# Antibody mutations against an Eikenella corrodens HeH/LEM domain

A surface that mixes long, charged side chains with alanines and exposed backbone poses an awkward chemical problem: a binder must replace the water around the polar groups while finding something nonpolar to rest against. The site studied here, two helical stretches and the loop between them, was such a surface. It belonged to a HeH/LEM domain-containing protein from Eikenella corrodens, and the binder was an antibody Fv.

Target sequence, possibly one domain of the protein: MSERPIIYEPHPVTPERKAELLAQGYCIIDAKYRPADEQQDDPPSASTPKQMKVDELRAELTARGIKFNEKAKKDELLALLEQALAAEKEGGGDGA

Starting Fv: VH: QVQLQQSDAELVKPGASVKISCKASGYIFTIYYMHWAKQKPEQGLEWIGYIDPGDGETKYNEKFKGKATLTADKSSSTAYMQLNSLTSEDSAVYFCKRGNGEHWGQGTTLTVSS VL: DIQMTQSPASLSVSVGETVTITCRASENIDNRVAWYQQKQGKSPQLLVYAADKLGDGVPSRFSGSGSGTQYSLKINSLQSEDFGSYYCQHYGRTSSTFGGGTRLEIK

The predicted pose of the binder on its target:
């Protein structure tokens, strides 16, 4: 029997977020109990836009100056960010 | 590679108008706001306004309403700023800037001289 | 309108020193702050966004901090290429305001 993957989530967790994570098979632990030897990357190695929360997506789009509707839902915000990243990746890396 | 290429420096007489261009490449032109900023010699940066290149909607800093007009041409991926009724106070370097963050044009120097 | 008050207006320092530049916003701006470096005759270059996130390729001797209305840019162990002008910026979804700038000169 495989162990369920652990995700560290800041508490309190909304009922909707909890259900989402449990449906994906995660074991949810409060982020304050994250072991010190694990990566502390902020927002914890969230290099994948699909892992971002709605507020994180809005902050990221705002920081880039990408236009979005104030009432846009997560799926729309995610699509906008992914579109922008894909276009820049295709057009050329940053040289690093 | 994202690039914003601005038009060449301008030397103009008071009362004239000028149109500065900013040609964008390396990204989808219509998904970012395009901002413009003014920098007078040895002074700080001043936000002029932005344009949404997708639908042409604009917003201006109150100081620049009536002075600046922002437009964009989707077919050439080029943003424009027109400055009217020029005075010596308009002598500055003007930058276009893709949204927020790291992508700025190289600047266009405007000199208004009698 | 949000105002950004940046200080000091200028600094004269030596290579190897640690520098702190501050920006005060007229109201809570919820970490929507960027910091830029500008060399004479060049366009601004992003150093920090979201108050404390380093831009791509920015040396780790630069760091941003703050919250609410008070924000700072710190340069540890100043290098000769770090001399120039520095600006803070508040950015909103549809708005922008720059601080007055700090000129960092070699002593």
């Amino acid at each position: 029997m495989s162990e369920r993957p652990i995700i560290y989530e800041p508490h309190p967790v909304t009922p909707e977020r909890k259900a989402e994570l449990l449906a994906q098979g995660y074991c949810i632990i409060d982020a304050k109990y994250r072991p010190a030897d694990e990566q502390q990357d902020d927002p914890p190695s969230a290099s994948t836009p699909k892992q971002m929360k709605v507020d994180e997506l809005r902050a990221e789009l705002t920081a880039r100056g990408i236009k979005f509707n104030e009432k846009a839902k997560k799926d729309e915000l995610l699509a906008l960010l992914e579109q922008a990243l894909a276009a820049e990746k295709e057009g050329g890396g940053d040289g690093a | 590679q994202v690039q914003l290429q601005q038009s060449d420096a301008e030397l103009v007489k008071p009362g004239a108008s000028v149109k500065i261009s900013c040609k964008a490449s390396g990204y989808i032109f219509t998904i970012y706001y395009m901002h413009w900023a003014k920098q007078k010699p040895e002074q700080g940066l001043e936000w002029i306004g932005y344009i949404d290149p997708g639908d042409g909607e604009t917003k201006y800093n109150e100081k620049f309403k009536g002075k600046a007009t922002l437009t964009a041409d989707k077919s050439s991926s080029t943003a424009y700023m027109q400055l009217n009724s020029l005075t010596s106070e308009d002598s500055a370097v003007y930058f276009c800037k893709r949204g927020n963050g790291e992508h700025w044009g190289q600047g266009t120097t405007l000199t208004v001289s009698s | 309108d949000i105002q950004m008050t940046q200080s000091p207006a200028s600094l004269s320092v030596s290579v190897g020193e640690t520098v702190t530049i501050t920006c005060r916003a007229s109201e809570n701006i919820d970490n929507r702050v960027a910091w830029y470096q500008q060399k004479q005759g060049k366009s601004p270059q992003l150093l920090v966004y979201a108050a404390d996130k380093l831009g791509d390729g920015v040396p780790s001797r630069f760091s941003g901090s703050g919250s609410g209305t008070q924000y700072s840019l710190k340069i540890n162990s100043l290098q000769s290429e770090d001399f120039g002008s520095y600006y803070c910026q508040h950015y909103g979804r549809t708005s922008s305001t720059f601080g007055g700038g700090t000129r960092l000169e070699i002593k």

Every structure and binding outcome described here was computed, and none was measured. Residues are numbered sequentially along each chain, without an antibody numbering scheme. Each mutant was built from and compared with the template, the best design up to that point.

## Arginine in place of heavy-chain Tyr33

Heavy-chain Tyr33, in CDR-H1, lay against target Lys67 and made a backbone hydrogen bond with target Gly65. With arginine in its place, predicted affinity decreased sharply, and the template was kept. No reliable pose emerged, but exchanging an aromatic ring for a positive charge beside a lysine probably introduced repulsion.

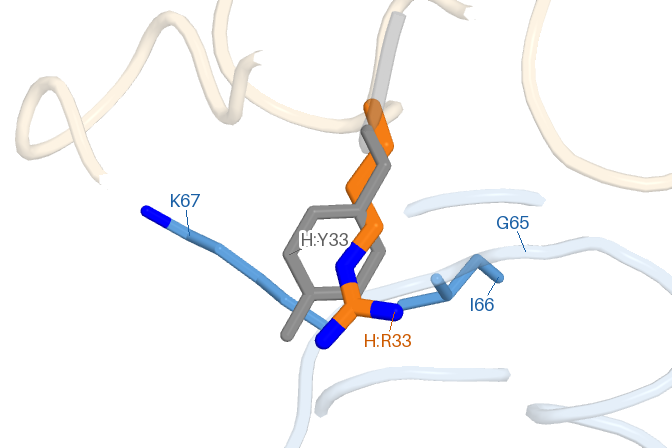
Arginine in place of heavy-chain Tyr33 near target Gly65, Ile66 and Lys67, with the old side chain gray, the new one orange and target residues blue. In every panel, a dashed line is a polar contact in that particular model; only those that persist from model to model count as bonds in the text.

## Leucine in place of light-chain Tyr91

In CDR-L3, light-chain Tyr91 covered target Thr62 and Ala63. Leucine here was computed to be strongly unfavorable and was dropped. The complex could not be modelled with confidence; a shorter, branched side chain may have covered these small residues less well than a flat ring.

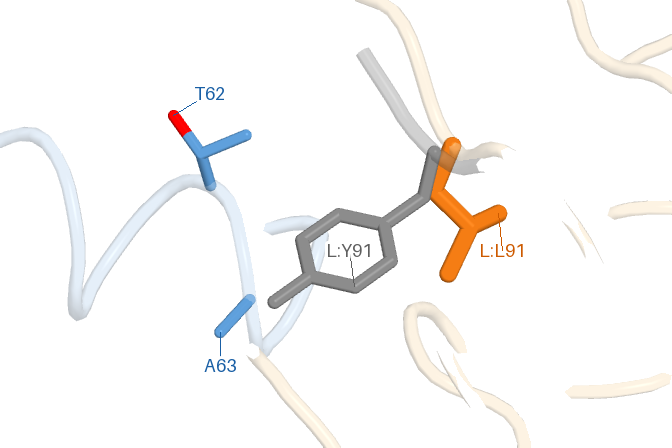
Leucine in place of light-chain Tyr91, with target Thr62 and Ala63.

## Glycine in place of heavy-chain Asn100

Heavy-chain Asn100, in CDR-H3, hydrogen-bonded to the backbone of target Thr62, while its own backbone paired with that of target Arg64. Glycine brought a large decrease in predicted affinity and was not retained. The pose was uncertain. In this template, the loop may have needed the side-chain amide to hold it against the target helix.

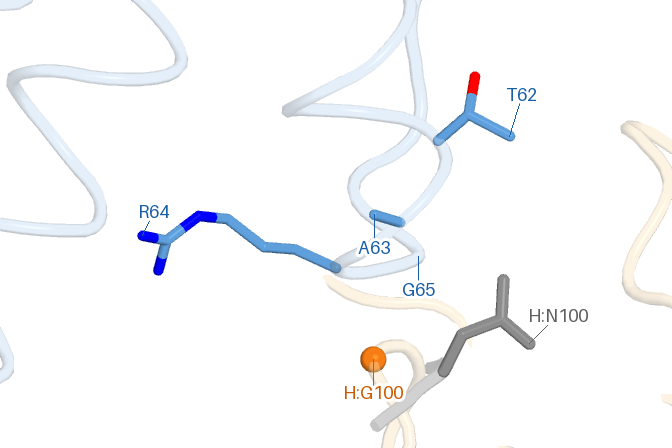
Glycine in place of heavy-chain Asn100, with target Thr62 through Gly65.

## Asparagine in place of heavy-chain Arg98

Heavy-chain Arg98, at the base of CDR-H3, formed a salt bridge with target Glu88. Predicted affinity fell steeply with asparagine, so arginine stayed. No dependable structure resulted, though a short, neutral amide would presumably have lacked both the reach and the charge for that pairing.

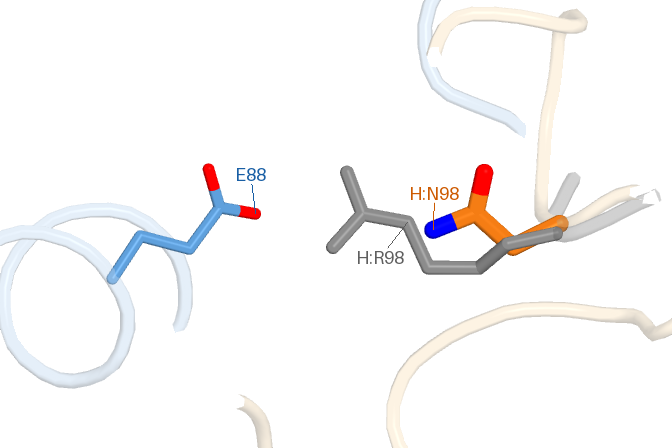
Asparagine in place of heavy-chain Arg98, with target Glu88.

## Heavy-chain Phe32, Asn52 and Asp100 with light-chain Asn92

This mutant had heavy-chain phenylalanine in place of Tyr32, asparagine in place of Asp52 and aspartate in place of Asn100, plus asparagine in place of light-chain Gly92. Tyr32 had packed against target Arg64, Ile66 and Ala84 and hydrogen-bonded to target Glu88. Asp52 had formed a salt bridge with target Lys67, Asn100 had bonded to the target backbone, and Gly92 had grazed target Thr62.

The set was computed to be highly unfavorable and was discarded. Its placement was unresolved. Losing the tyrosine hydroxyl or the charge at heavy-chain position 52 could have mattered, but neither was tested alone.

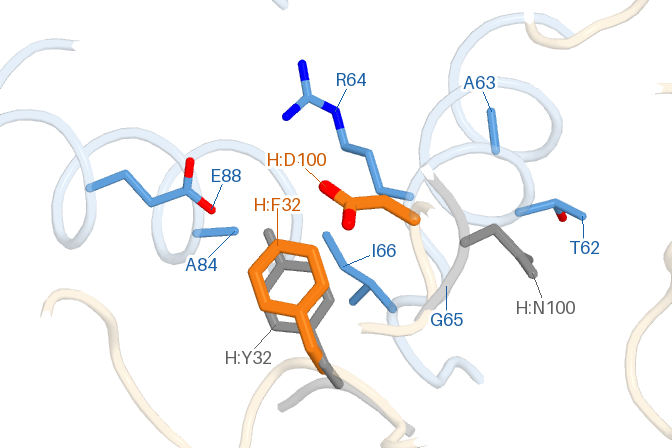
Heavy-chain phenylalanine in place of Tyr32 and aspartate in place of Asn100, with target Thr62 through Ile66, Ala84 and Glu88.

## Heavy-chain Glu31 and His98 with light-chain Gln92 and Tyr93

Heavy-chain glutamate in place of Ile31 and histidine in place of Arg98 accompanied light-chain glutamine in place of Gly92 and tyrosine in place of Arg93. Ile31 had touched target Ala84 and bonded backbone to backbone with target Lys67. Arg98 had paired with target Glu88, and Gly92 had brushed target Thr62. Arg93 had lain along target Phe68 and Glu70, bonding to the backbone of the former and forming a salt bridge with the latter.

Predicted affinity decreased, leaving the template unchanged. Without a trustworthy pose, removal of the arginines facing target glutamates was only a plausible explanation.

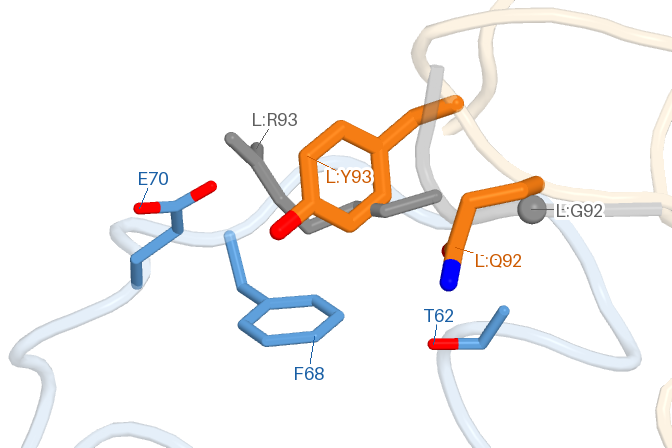
Light-chain tyrosine in place of Arg93 and glutamine in place of Gly92, with target Thr62, Phe68 and Glu70.

## Heavy-chain Leu28 with light-chain Leu91, Leu93 and Glu94

Leucine went in place of heavy-chain Ile28, which had rested on target Gln83 and Ala87. Leucines also went in place of light-chain Tyr91 and Arg93, the partners of target Thr62, Ala63, Phe68 and Glu70. Glutamate went in place of light-chain Thr94, which had no consistent target contact.

The combination was computed to be unfavorable and was set aside. It gave no clear binding mode. Light-chain Leu91 had already been costly alone and may have contributed again.

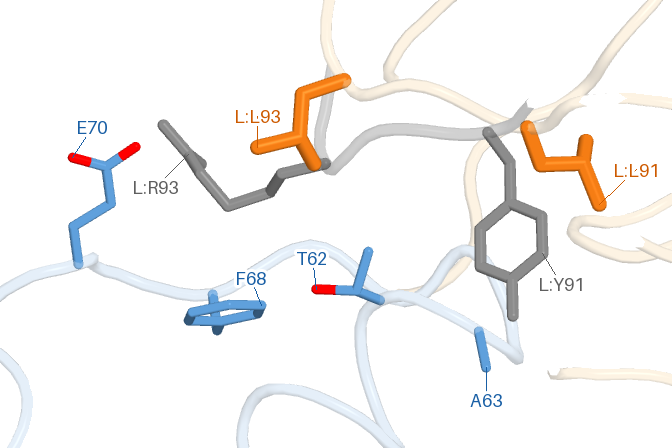
Leucines in place of light-chain Arg93 and Tyr91, with target Thr62, Ala63, Phe68 and Glu70.

## Valine in place of heavy-chain Tyr33

Valine replaced the heavy-chain tyrosine that met target Gly65 and Lys67. Predicted affinity decreased, and the tyrosine remained. The pose was again uncertain. Since valine is uncharged, the result suggested that the ring's broad contact with the lysine mattered in itself.

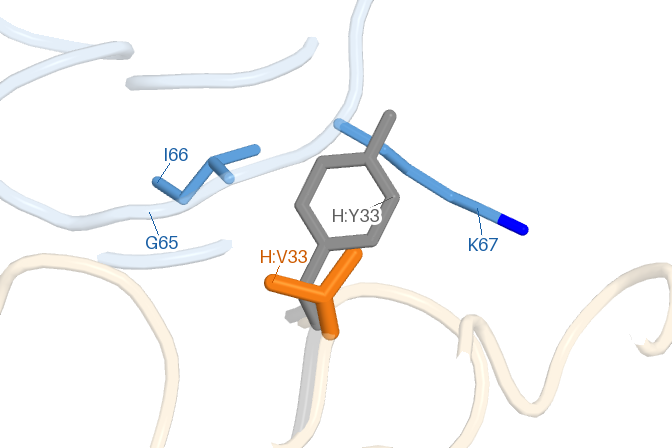
Valine in place of heavy-chain Tyr33, with target Gly65, Ile66 and Lys67.

## Isoleucine in place of heavy-chain Gly101

Heavy-chain Gly101, in CDR-H3, made only glancing contact with target Ala63. With isoleucine, predicted affinity increased greatly, and this mutant became the template.

Ile101 packed against that alanine and formed a backbone hydrogen bond with it. Heavy-chain Tyr33 gained packing against target Gly65, and light-chain Tyr49 gained packing and a hydrogen bond with target Glu60, while heavy-chain Asn100 lost its backbone bond to target Arg64. The branched side chain probably both buried the alanine's methyl group and restrained the loop.

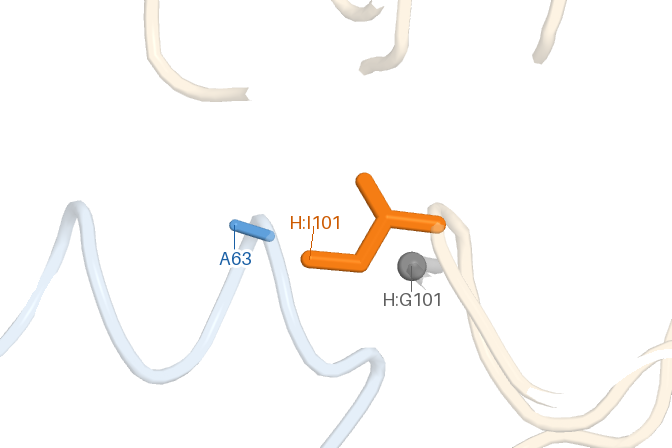
Isoleucine in place of heavy-chain Gly101, with target Ala63.

## Heavy-chain Asn26 with light-chain Asn49, Asn53 and Leu91

Asparagines went in place of heavy-chain Gly26 and light-chain Tyr49 and Lys53, with leucine in place of light-chain Tyr91. Gly26 had skimmed target Ala87, Glu88 and Gly91. Tyr49 had contacted target Glu60 and Ala63, Lys53 had formed a salt bridge with that glutamate, and Tyr91 had covered target Thr62 and Ala63.

A large decrease in predicted affinity ruled the set out. No convincing pose was found. The mutations probably stripped away much of the light chain's contact with this helix, though their shares could not be separated.

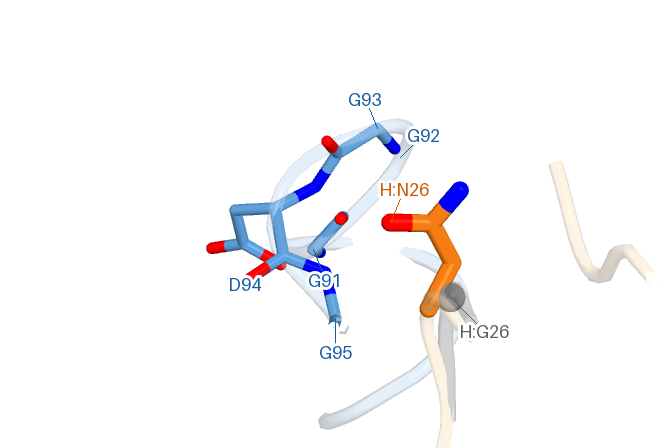
Asparagine in place of heavy-chain Gly26, with target Gly91 through Gly95.

## Leucine in place of heavy-chain Ile31

Heavy-chain Ile31 touched target Ala84 and shared a backbone hydrogen bond with target Lys67. Leucine left predicted affinity essentially unchanged, and the template stood. Leu31 kept those interactions and also reached target Ile66, suggesting that either isomer could fill this space.

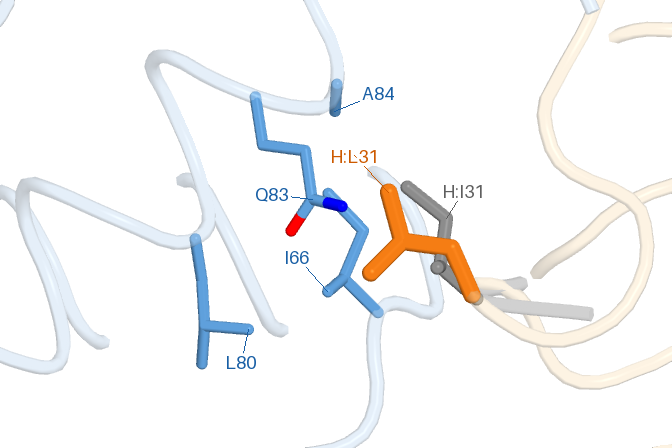
Leucine in place of heavy-chain Ile31, with target Ile66, Leu80, Gln83 and Ala84.

## Arginine in place of heavy-chain Tyr33, alongside Ile101

In the current template, heavy-chain Tyr33 packed against both target Gly65 and Lys67 and kept its backbone bond to the glycine. Arginine was computed to be very unfavorable here too and was rejected. No reliable pose emerged; the altered CDR-H3 apparently did not offset the lost ring and likely repulsion.

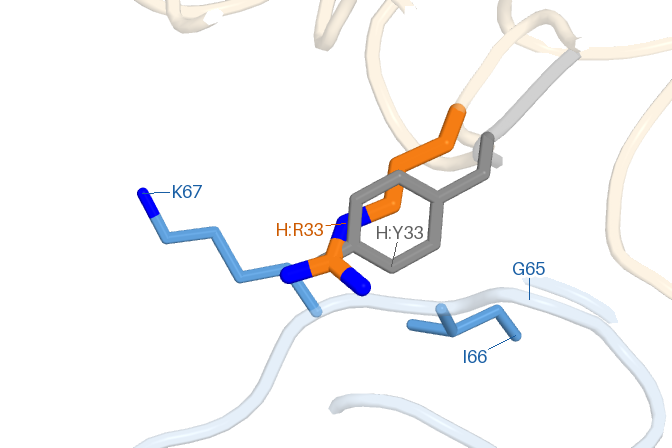
Arginine in place of heavy-chain Tyr33, with target Gly65, Ile66 and Lys67.

## Arginine in place of light-chain Tyr49

Light-chain Tyr49, a framework residue, hydrogen-bonded to target Glu60 and lay against both it and target Ala63. Arginine produced a large decrease in predicted affinity, so tyrosine was kept. The mutant could not be placed confidently. Any attraction to the glutamate may have been outweighed by lost ring packing or the proximity of target Arg64.

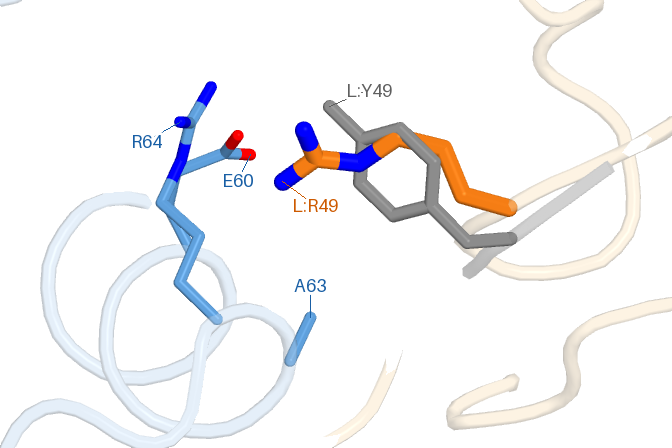
Arginine in place of light-chain Tyr49, with target Glu60, Ala63 and Arg64.

## Heavy-chain Leu31, His32, Ser55 and Gly100

This mutant carried heavy-chain leucine in place of Ile31, histidine in place of Tyr32, serine in place of Asp55 and glycine in place of Asn100. Ile31 had contacted target Lys67 and Ala84, and Tyr32 target Arg64, Ile66, Ala84 and Glu88. Asp55 had grazed target Lys67, and Asn100 had bonded to the backbone of target Thr62.

Predicted affinity increased, and all four mutations passed into the new template.

The pose shifted. Leu31 kept the old contacts and added target Gln83. His32 packed along target Arg64, Gly65 and Ile66, bonding to the arginine's backbone rather than to target Glu88. Ser55 had no steady contact, and Gly100 only skimmed the target. Heavy-chain Gly99 gained a backbone bond with target Gly65, and light-chain Arg32 met target Thr62. Heavy-chain Tyr33 stopped packing against target Gly65, and light-chain Tyr49 let go of target Glu60.

A closer fit to the target backbone may explain the gain, but no single mutation could be credited. Leu31 alone had been neutral and Gly100 costly in the starting design, so context seemed to matter.

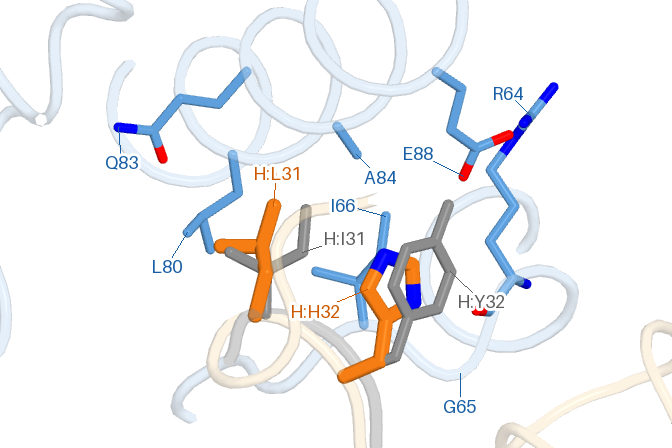
Heavy-chain histidine in place of Tyr32 and leucine in place of Ile31, with target Arg64 through Ile66, Leu80, Gln83, Ala84 and Glu88.

## Tryptophan in place of heavy-chain Leu31

Heavy-chain Leu31 sat against target Gln83 and Ala84, its backbone bonded to target Lys67. Tryptophan was computed to be unfavorable and was not adopted.

Trp31 kept the backbone bond and the glutamine contact but touched target Ala87 instead of Ala84. As the pose moved, heavy-chain His32 gained a bond to the backbone of target Gly65 and heavy-chain Tyr33 lost one. Heavy-chain Val2 and Ile28 lost their packing on target Glu88 and Ala87, respectively. The indole was probably too bulky for a space that suited leucine and isoleucine.

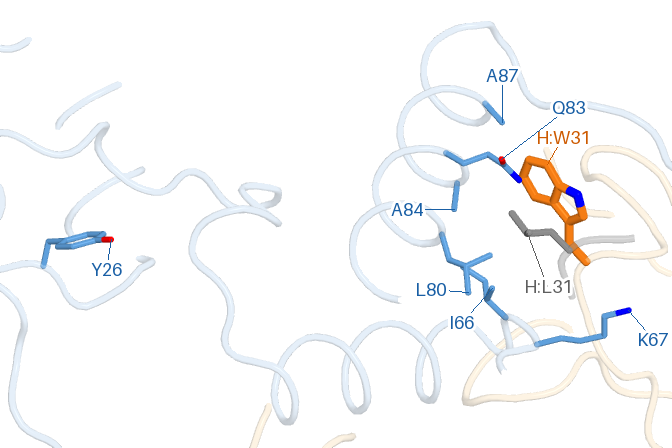
Tryptophan in place of heavy-chain Leu31, with target residues including Ile66, Lys67, Gln83, Ala84 and Ala87.

## Heavy-chain Leu28, Tyr32 and Gly101 with light-chain Gln93

Heavy-chain leucine in place of Ile28, tyrosine in place of His32 and glycine in place of Ile101 joined glutamine in place of light-chain Arg93. Ile28 had touched target Ala87, His32 target Arg64 through Ile66, Ile101 target Ala63, and Arg93 target Phe68 and Glu70.

Predicted affinity decreased substantially, and the template was retained.

In a shifted pose, Leu28 added target Gln83, and Tyr32 bonded to target Glu88 instead of the Arg64 backbone. Gly101 scarcely reached target Ala63, and Gln93 held target Phe68 but lacked the salt bridge. Contacts from heavy-chain Leu31 to target Gln83, heavy-chain Gly99 to target Gly65 and light-chain Arg32 to target Thr62 also disappeared. Removing Ile101 was a likely contributor, given its earlier effect alone.

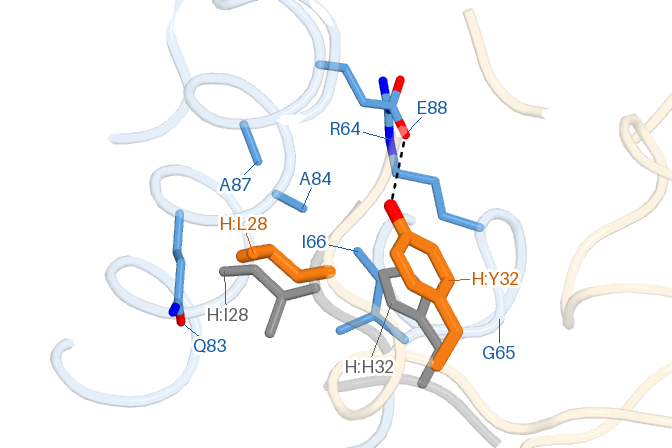
Heavy-chain tyrosine in place of His32 and leucine in place of Ile28, with target Arg64 through Ile66, Gln83, Ala84, Ala87 and Glu88.

## Aspartate in place of heavy-chain Tyr33

Heavy-chain Tyr33 still lay against target Lys67 and bonded to the backbone of target Gly65. With aspartate, predicted affinity decreased, and the mutation was dropped.

Asp33 kept the backbone bond but made no salt bridge; in the shifted pose, target Lys67 paired with heavy-chain Glu57 instead. Heavy-chain Thr30 and Leu31 lost their bonds to that lysine, Leu31 left target Gln83, and heavy-chain Arg98 came close to the like-charged target Arg64. Taken with arginine and valine, this suggested that the ring held the lysine in position.

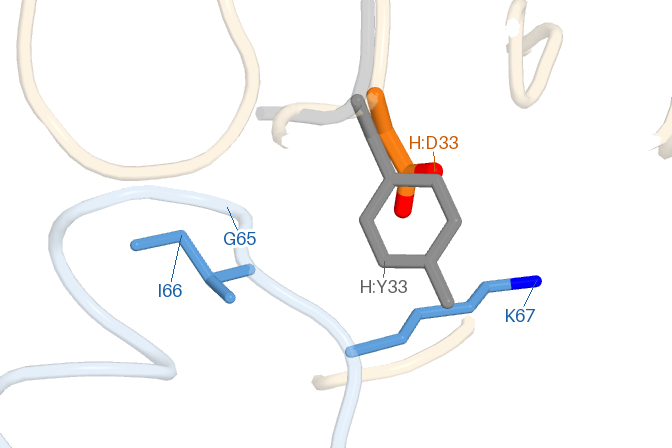
Aspartate in place of heavy-chain Tyr33, with target Gly65, Ile66 and Lys67.

## Tyrosine in place of heavy-chain Gly54

Heavy-chain Gly54, in CDR-H2, lightly touched target Lys67. Tyrosine was computed to be strongly unfavorable, and glycine stayed. The new ring reached target Ala19 and Leu22, outside the main site, while the pose changed and light-chain Arg32 lost target Thr62. These contacts did not explain so large a decrease, though the turn may have needed glycine's flexibility.

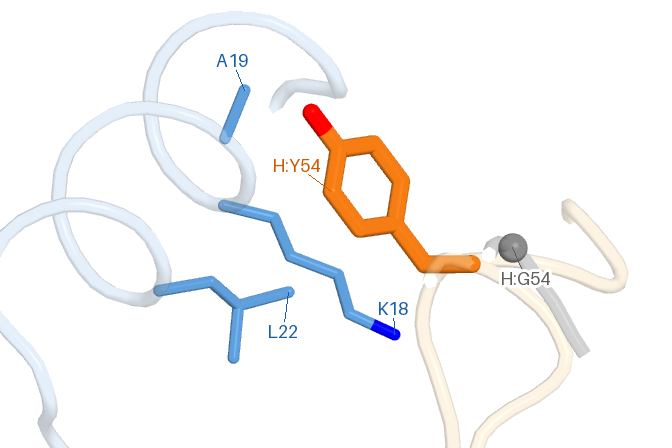
Tyrosine in place of heavy-chain Gly54, with target Lys18, Ala19 and Leu22.

## The resulting Fv and the target's preferences

The best design carried heavy-chain Leu31, His32, Ser55, Gly100 and Ile101, with the light chain unchanged. Its predicted affinity was far above that of the start, although the modelled interface was only moderately confident.

Final Fv: VH: QVQLQQSDAELVKPGASVKISCKASGYIFTLHYMHWAKQKPEQGLEWIGYIDPGSGETKYNEKFKGKATLTADKSSSTAYMQLNSLTSEDSAVYFCKRGGIEHWGQGTTLTVSS VL: DIQMTQSPASLSVSVGETVTITCRASENIDNRVAWYQQKQGKSPQLLVYAADKLGDGVPSRFSGSGSGTQYSLKINSLQSEDFGSYYCQHYGRTSSTFGGGTRLEIK

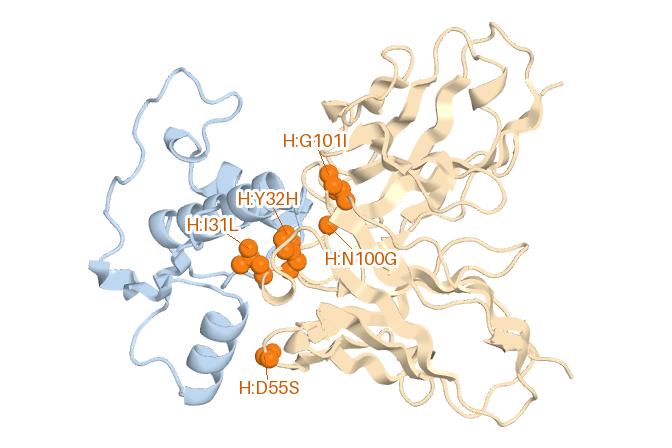
The whole final complex, with the target pale blue, the binder pale orange and side chains that differ from the start as orange spheres.

The predictions favored nonpolar cover for the target's small helical residues: isoleucine at heavy-chain 101 over target Ala63, tyrosine at light-chain 91 over target Thr62 and Ala63, and leucine or isoleucine at heavy-chain 31 against target Ala84. They also favored backbone hydrogen bonds along target Ala63 to Lys67, supplied by heavy-chain positions 30 to 33, 99 and 101. Histidine at heavy-chain 32 and glycine at heavy-chain 100 were supported only as part of a combination.

Around that core, the best model placed the ring of heavy-chain Tyr33 and the charge of heavy-chain Asp52 at target Lys67, heavy-chain Arg98 at target Glu88, and light-chain Arg93 at target Glu70. Of these charge pairs, only that of Arg98 was tested alone.

The predictions argued against replacing heavy-chain Tyr33 or light-chain Tyr49 and Tyr91, neutralizing heavy-chain Arg98, or adding large rings at heavy-chain 31 or 54. A complementary charge was not a computed substitute for a well-placed tyrosine.